Design review of a minibinder against an Actinomycetes glutaredoxin

The target was glutaredoxin from Actinomycetes, with this sequence: MEPRVTFYSRQGCHLCDEARLVLEKVVGDDYTEVDIDADEELRERFTNEVPVTYVDGKQHDFWRVSEERLRAALARSPE

The starting design was a 79-residue minibinder: SNLLGDMSDEELREWAENMLETLRDYIAEYKELRESDPEEGRELKRRLYNAHRSMADRLKDNPELRRRFKEAFERMMNQ

Here is the predicted structure of the unmutated complex.
Amino acid sequence: MEPRVTFYSRQGCHLCDEARLVLEKVVGDDYTEVDIDADEELRERFTNEVPVTYVDGKQHDFWRVSEERLRAALARSPE
Amino acid sequence: SNLLGDMSDEELREWAENMLETLRDYIAEYKELRESDPEEGRELKRRLYNAHRSMADRLKDNPELRRRFKEAFERMMNQ
Repeated sequence: MEPRVTFYSRQGCHLCDEARLVLEKVVGDDYTEVDIDADEELRERFTNEVPVTYVDGKQHDFWRVSEERLRAALARSPE
Repeated sequence: SNLLGDMSDEELREWAENMLETLRDYIAEYKELRESDPEEGRELKRRLYNAHRSMADRLKDNPELRRRFKEAFERMMNQ
């Protein structure tokens, strides 16, 4: 029931806005969005990579979202 | 989980391979930009090195994988 995709983003982030449009094209609203600035550990981990896309608990892409790569990842079983 | 300390060696290797695949695409873009738009090229190069460093730091407890990750990145930058 939980979304397979988690999108780590930041406020005022143009790359995040662009990536989100592609992400939503593929999965609609079936994703969790996390603001990395709400947590110091997330900020430290992802500041140079944001936005970061996770699929099934694994880091999938960073900076941009590729429609083709995301669809291929989601076609695989979540195990 | 997405925590590197909790990942098996196989999961860490898979993560590193996925990141190098994405880095490869951006490095190809950098190589085109350094000829056509040098200011954008320098900025993308800086971002690539910063992202790569953050990723390598997450491999600090697996020195062999960290070394191979850094060598692969440098090879792609210098091709």

All structures and binding outcomes here were computed rather than measured.

In step 1, with p.Ala51Lys in the binder, predicted binding weakened. Ala51, in helix 2, had only grazed the target's Asn48, Glu49 and Trp63. The lysine formed a salt bridge with Glu49 and lay against target Phe62 and Trp63. Helix 1 picked up contacts, but binder Leu44 left Trp63, and binder Asn50 and Ser54 left Asn48. Fitting in a long, charged side chain may have cost more than the salt bridge returned.

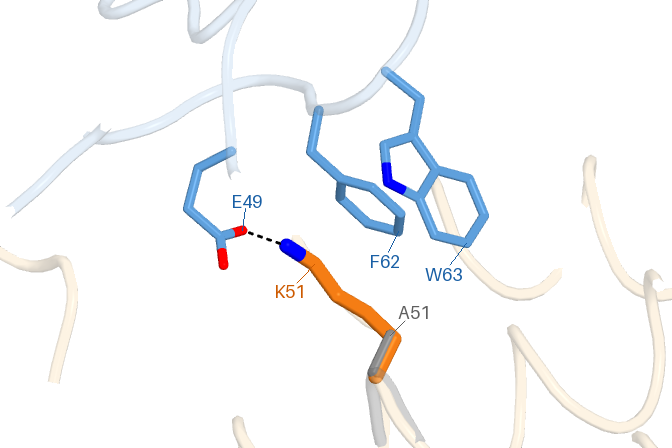
The p.Ala51Lys site with the old binder overlaid on the new pose, showing the old side chain in gray, the new one in orange and target Glu49, Phe62 and Trp63 in blue. Throughout, dashed lines are the polar contacts of just the one model drawn; the text counts only contacts that most of the models share.

In step 2, the predicted change in binding for p.Glu29Asp + p.Arg47Pro + p.Arg58Lys was a large decrease. Asp29 kept the salt bridge to target Arg64, and Pro47 still met target Trp63. Lys58 kept the bridge to target Glu49 and traded a hydrogen bond to target Gln59 for one to the backbone of target Arg45. Binder Leu44, Asn50 and Ser54 again lost their contacts. Proline may have distorted helix 2, though its effect was not isolated.

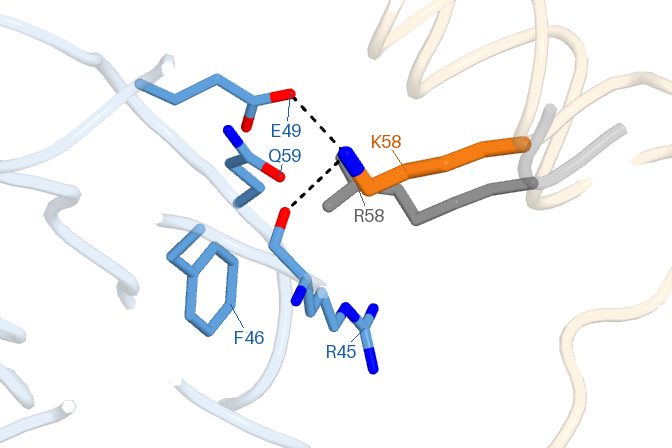
The p.Arg58Lys site with target Arg45, Phe46, Glu49 and Gln59.

In step 3, what p.Met55Gly did to predicted binding was weaken it greatly. Met55, in helix 2, had rested on target Glu49 and Phe62. Glycine made no lasting contact, and binder Met19 also came away from target Gln59. Removing the side chain probably left a cavity and made the helix less stable.

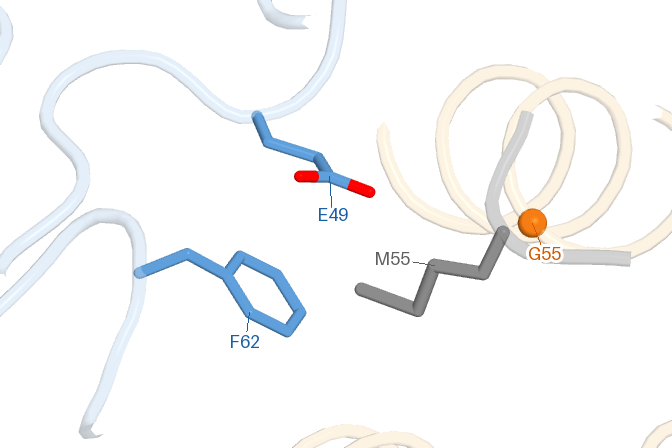
The p.Met55Gly site with target Glu49 and Phe62.

In step 4, what p.Leu48Glu did, basically, was sharply reduce predicted binding. Leu48, in helix 2, had sat against target Trp63, and the variant could not be placed reliably on the target. A carboxylate is costly to bury, which likely made it a poor partner for the indole ring.

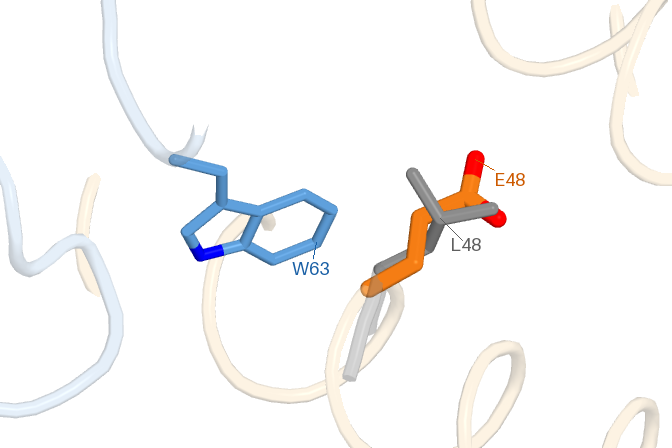
The p.Leu48Glu site with target Trp63, the variant overlaid on the earlier pose.

In step 5, the p.Met19Asn + p.Glu29Gln + p.Arg58Met variant was predicted to bind about as well as the running best. Asn19 replaced methionine's packing against target Gln59 and Phe62 with a hydrogen bond to Gln59. Gln29 let go of target Arg64. Met58 lost the links to target Glu49 and Gln59, but stayed against target Arg45 without placing a like charge beside it. Gains and losses may have cancelled, and neither salt bridge appeared indispensable in this combination.

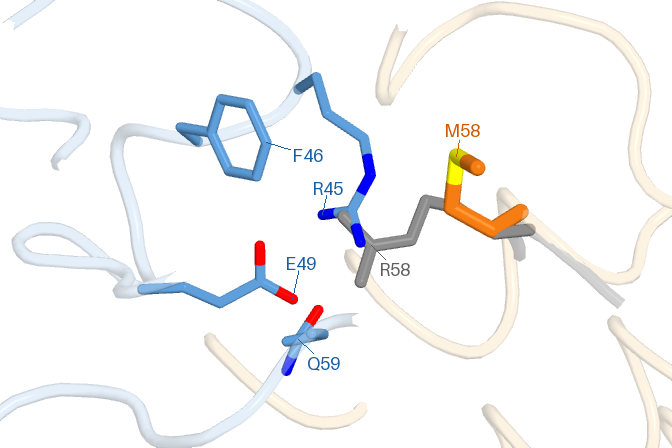
The p.Arg58Met site with target Arg45, Phe46, Glu49 and Gln59.

In step 6, with p.Arg47His, modelled binding weakened. Both side chains leaned on target Trp63 from helix 2, so the contacts did not explain the difference. Arginine's longer reach or stronger preference for helices may have mattered.

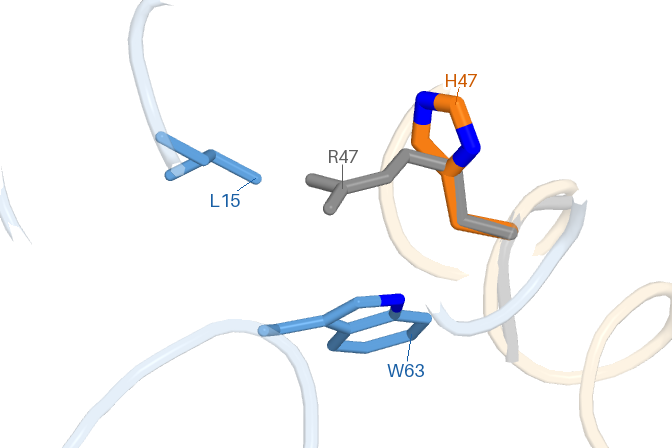
The p.Arg47His site with target Leu15 and Trp63.

In step 7, the computed change in binding for p.Tyr26Lys was a decrease. Tyr26, in helix 1, had lain against target Phe62, Trp63 and Arg64 while hydrogen bonding to the backbone of Phe62 and Arg64. Lysine kept the Phe62 and Trp63 contacts and paired with target Asp61, which lost its hydrogen bond to binder Thr22. Replacing the ring's hold on Arg64 with a nearby positive charge probably outweighed that new pairing.

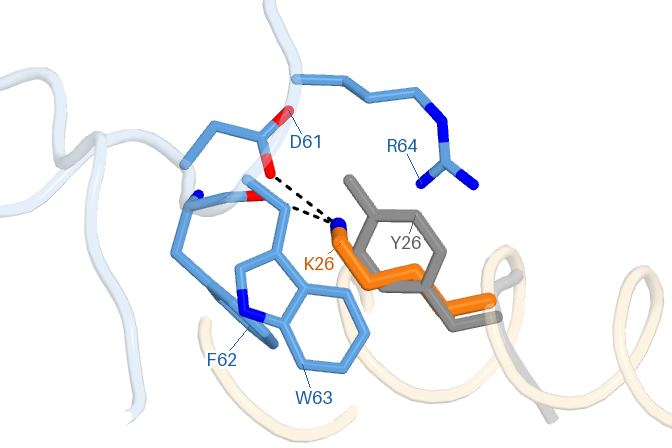
The p.Tyr26Lys site with target Asp61, Phe62, Trp63 and Arg64.

In step 8, what p.Asn18Thr did to predicted binding was strengthen it. Asn18, in helix 1, had only brushed target Gln59, and threonine was similarly marginal against target Gln59 and His60. Such faint contacts offered no clear explanation. The edit was carried forward, and this variant replaced the starting design as the running best.

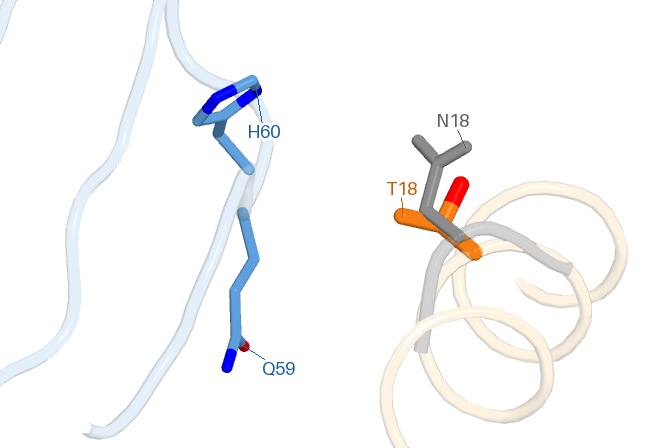
The p.Asn18Thr site with target Gln59 and His60.

In step 9, the net effect of p.Glu29Ala + p.Arg47Gln + p.Asn50Ile was to reduce predicted binding greatly. Ala29 gave up the salt bridge to target Arg64. Gln47 and Ile50 stayed against target Trp63 and Asn48 respectively, but binder Leu44 slipped off Trp63. A looser hold around Trp63 and Arg64 was a plausible cause, though no single edit could be blamed.

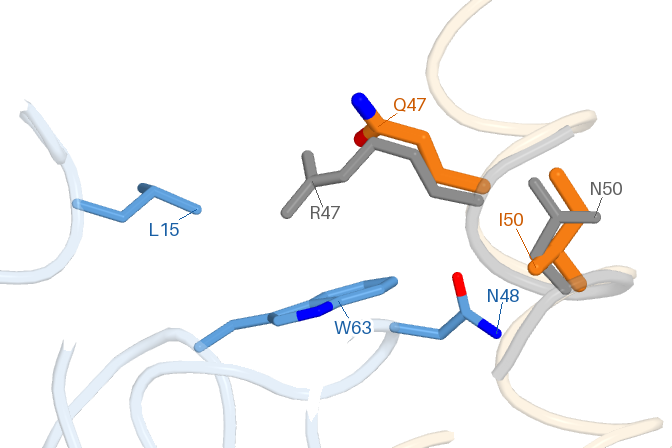
The p.Arg47Gln + p.Asn50Ile sites with target Leu15, Asn48 and Trp63.

In step 10, the p.Met55Leu variant was expected to bind less avidly than the running best. Leucine met target Glu49 and Phe62 just as methionine had, leaving no lost contact to account for the result. Taken with the larger loss for glycine, this suggested that the site needed filling and that a flexible, unbranched chain fitted it better.

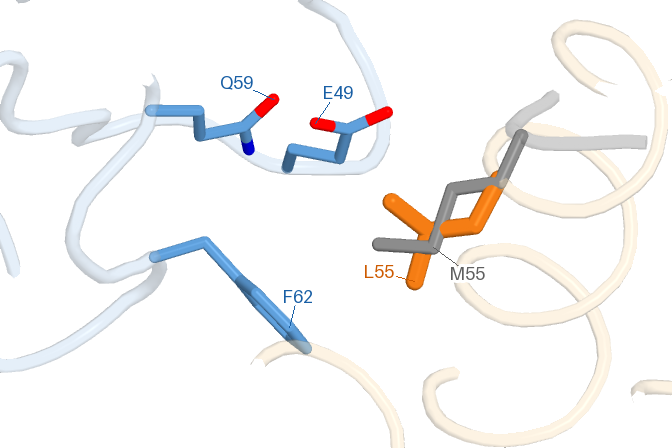
The p.Met55Leu site with target Glu49, Gln59 and Phe62.

In step 11, with p.Trp15Leu, predicted binding weakened greatly. Trp15, in helix 1, had both pressed against target Gln59 and hydrogen bonded to it. Leucine held no stable contact, and binder Met19 lost Gln59 too. The smaller side chain apparently could not span the gap.

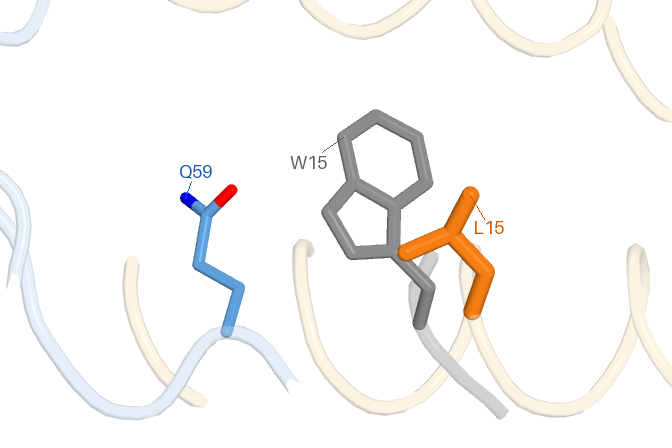
The p.Trp15Leu site with target Gln59.

In step 12, the predicted change in binding for p.Leu3Pro was essentially none. Leu3, in the binder's N-terminal loop, had rested on target Arg45 and made a backbone hydrogen bond to it. Proline kept that bond and settled instead against target Tyr8, Phe46 and Tyr54. Proline rings often suit aromatic surfaces, but here the exchange seemed even, and the running best was unchanged.

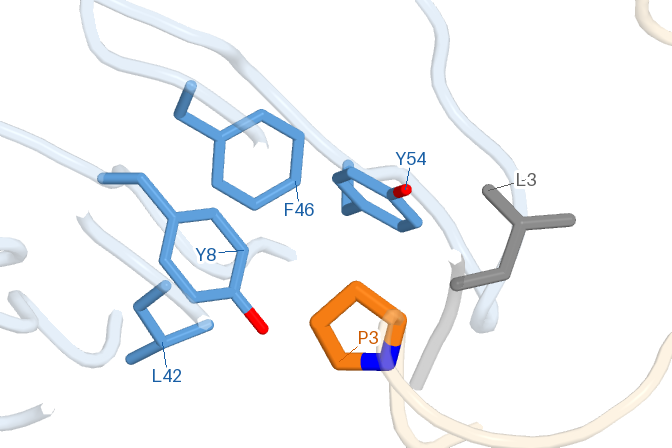
The p.Leu3Pro site with target Tyr8, Leu42, Phe46 and Tyr54, the old binder overlaid on the new pose.

In step 13, what p.Glu29Trp did to modelled binding was weaken it severely. The salt bridge from helix 1 to target Arg64 gave way to an indole lying against that arginine. Because step 5 had tolerated losing the bridge, albeit alongside other edits, tryptophan's bulk may have added to the cost of removing the charge.

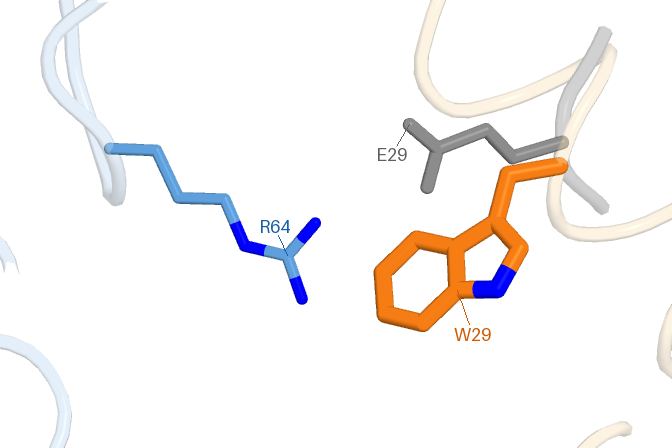
The p.Glu29Trp site with target Arg64.

In step 14, what p.Tyr26Phe did, basically, was cut predicted binding by a large margin. The ring still met target Phe62, Trp63 and Arg64, but without the hydroxyl, the hydrogen bonds to the backbone of Phe62 and Arg64 disappeared. So small a chemical change pointed to those bonds as an anchor that ring packing alone could not replace.

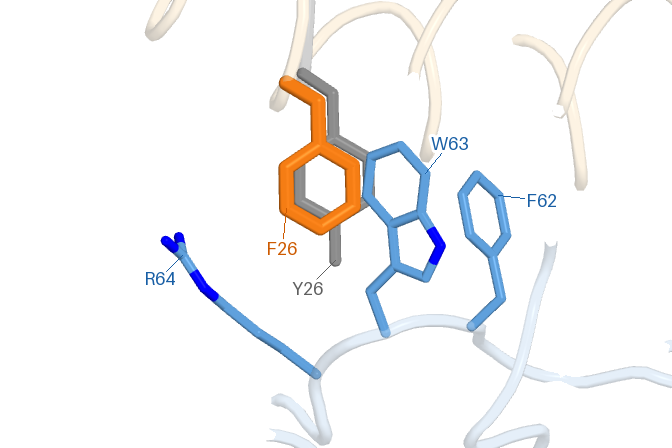
The p.Tyr26Phe site with target Phe62, Trp63 and Arg64.

In step 15, the p.Trp15Leu + p.Arg47Val + p.Ser54Leu variant was predicted to bind far less avidly than the running best. The original residues had engaged target Gln59, Trp63 and Asn48 respectively, and the variant yielded no dependable arrangement of the complex. Leu15 had already been damaging alone, so the cost of Val47, or of removing Ser54's hydrogen bond, remained unknown.

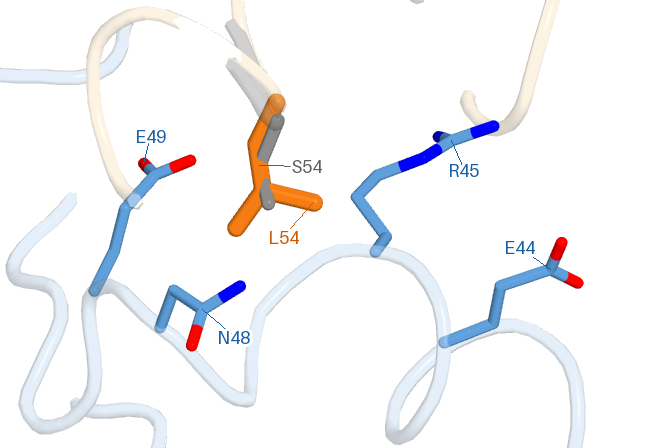
The p.Ser54Leu site with target Glu44, Arg45, Asn48 and Glu49, the variant overlaid on the earlier pose.

In step 16, with p.Asn2Tyr + p.Tyr26Val + p.Ser54Val, predicted binding fell steeply. Asn2, in the loop, had only skimmed target Arg45, whereas Tyr26 had bonded to the target backbone and Ser54 to target Asn48. The variant's placement was too uncertain to read new contacts. Losing tyrosine's ring and hydroxyl was a likely contributor, given steps 7 and 14, but the other edits may have shared in the loss.

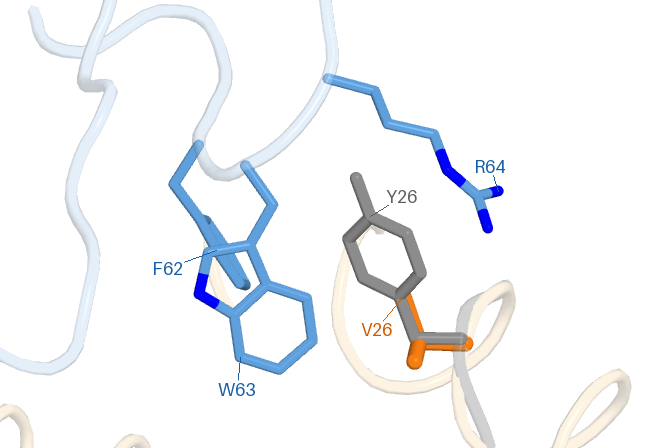
The p.Tyr26Val site with target Phe62, Trp63 and Arg64, the variant overlaid on the earlier pose.

In step 17, the computed change in binding for p.Trp15Phe was negligible. Phenylalanine lost the hydrogen bond to target Gln59 but, unlike leucine, stayed against that residue. An aromatic face therefore seemed to matter more here than the bond. The running best kept Trp15.

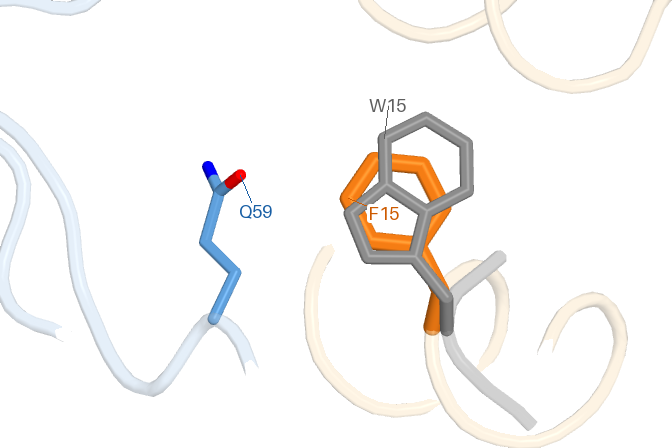
The p.Trp15Phe site with target Gln59.

In step 18, what p.Leu3Pro + p.Met19Gln + p.Ala51Val did to predicted binding was strengthen it. Pro3 again moved onto target Tyr8, Phe46 and Tyr54 while keeping its backbone bond to target Arg45. Gln19 stayed against target Gln59 but gave up target Phe62. In the running best, Ala51 had rested only on target Trp63, and valine extended that contact to target Glu49 and Phe62, plausibly filling space without lysine's length or charge. Pro3 had been neutral alone, which suggested that the gain needed at least one of the other edits, but neither was isolated. All three were carried forward.

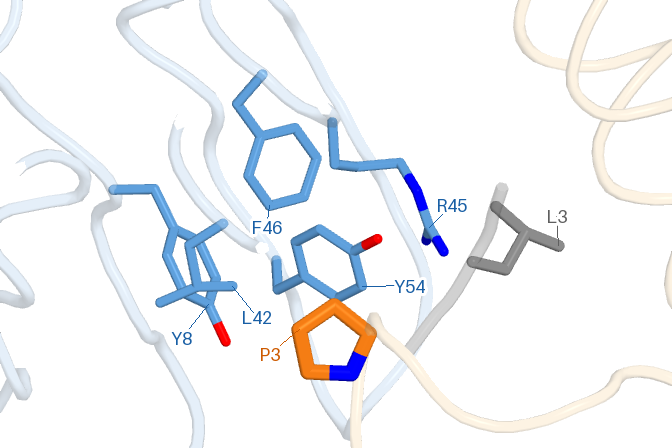
The p.Leu3Pro site with target Tyr8, Leu42, Arg45, Phe46 and Tyr54, the old binder overlaid on the new pose.

In step 19, the net effect of p.Leu4Asp + p.Glu29Gln + p.Arg47Gly was to reduce predicted binding greatly. Leu4, in the loop, had covered target Glu41, Leu42 and Arg45. Aspartate left Glu41 and Leu42, forming a salt bridge with Arg45 and a hydrogen bond with target Tyr54. Gln29 held target Arg64 by a hydrogen bond in place of the salt bridge, binder Tyr26 no longer lay against Arg64, and Gly47 scarcely reached target Trp63. The new polar contacts probably could not repay the lost packing, though the edits' shares were unresolved.

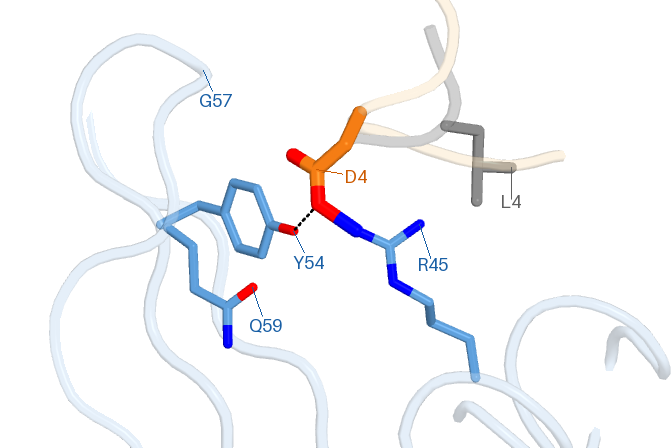
The p.Leu4Asp site with target Arg45, Tyr54, Gly57 and Gln59, the old binder overlaid on the new pose.

The overall best came from step 18 and carried p.Leu3Pro + p.Asn18Thr + p.Met19Gln + p.Ala51Val. It was predicted to bind far better than the start, with a confidently modelled interface.

Its sequence was: SNPLGDMSDEELREWAETQLETLRDYIAEYKELRESDPEEGRELKRRLYNVHRSMADRLKDNPELRRRFKEAFERMMNQ

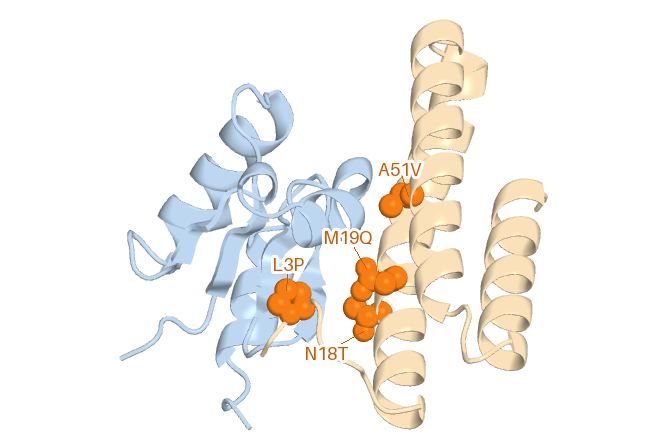
The whole final complex, with the target in pale blue, the binder in pale orange and the side chains that differ from the start as orange spheres.

The predictions favored a binder that enclosed target Phe62 and Trp63 with largely nonpolar surface, supplied by binder Thr22, Leu23, Leu44, Leu48, Val51 and Met55. They favored tyrosine at binder position 26, with its hydroxyl on the target backbone, an aromatic ring at 15 against target Gln59, and arginine at 47, since every variant that replaced it fared worse. Threonine was preferred to asparagine at 18 for unclear reasons, while Pro3, Gln19 and Val51 were favored as a set. Binder Leu4 and Ser54 looked worth keeping, though they were changed only in combinations, and Glu29 suited target Arg64 without always being required. The predictions went against charged side chains such as glutamate at binder position 48 or lysine at 51, glycine or leucine at 55, leucine at 15, tryptophan at 29, and every tested replacement for Tyr26.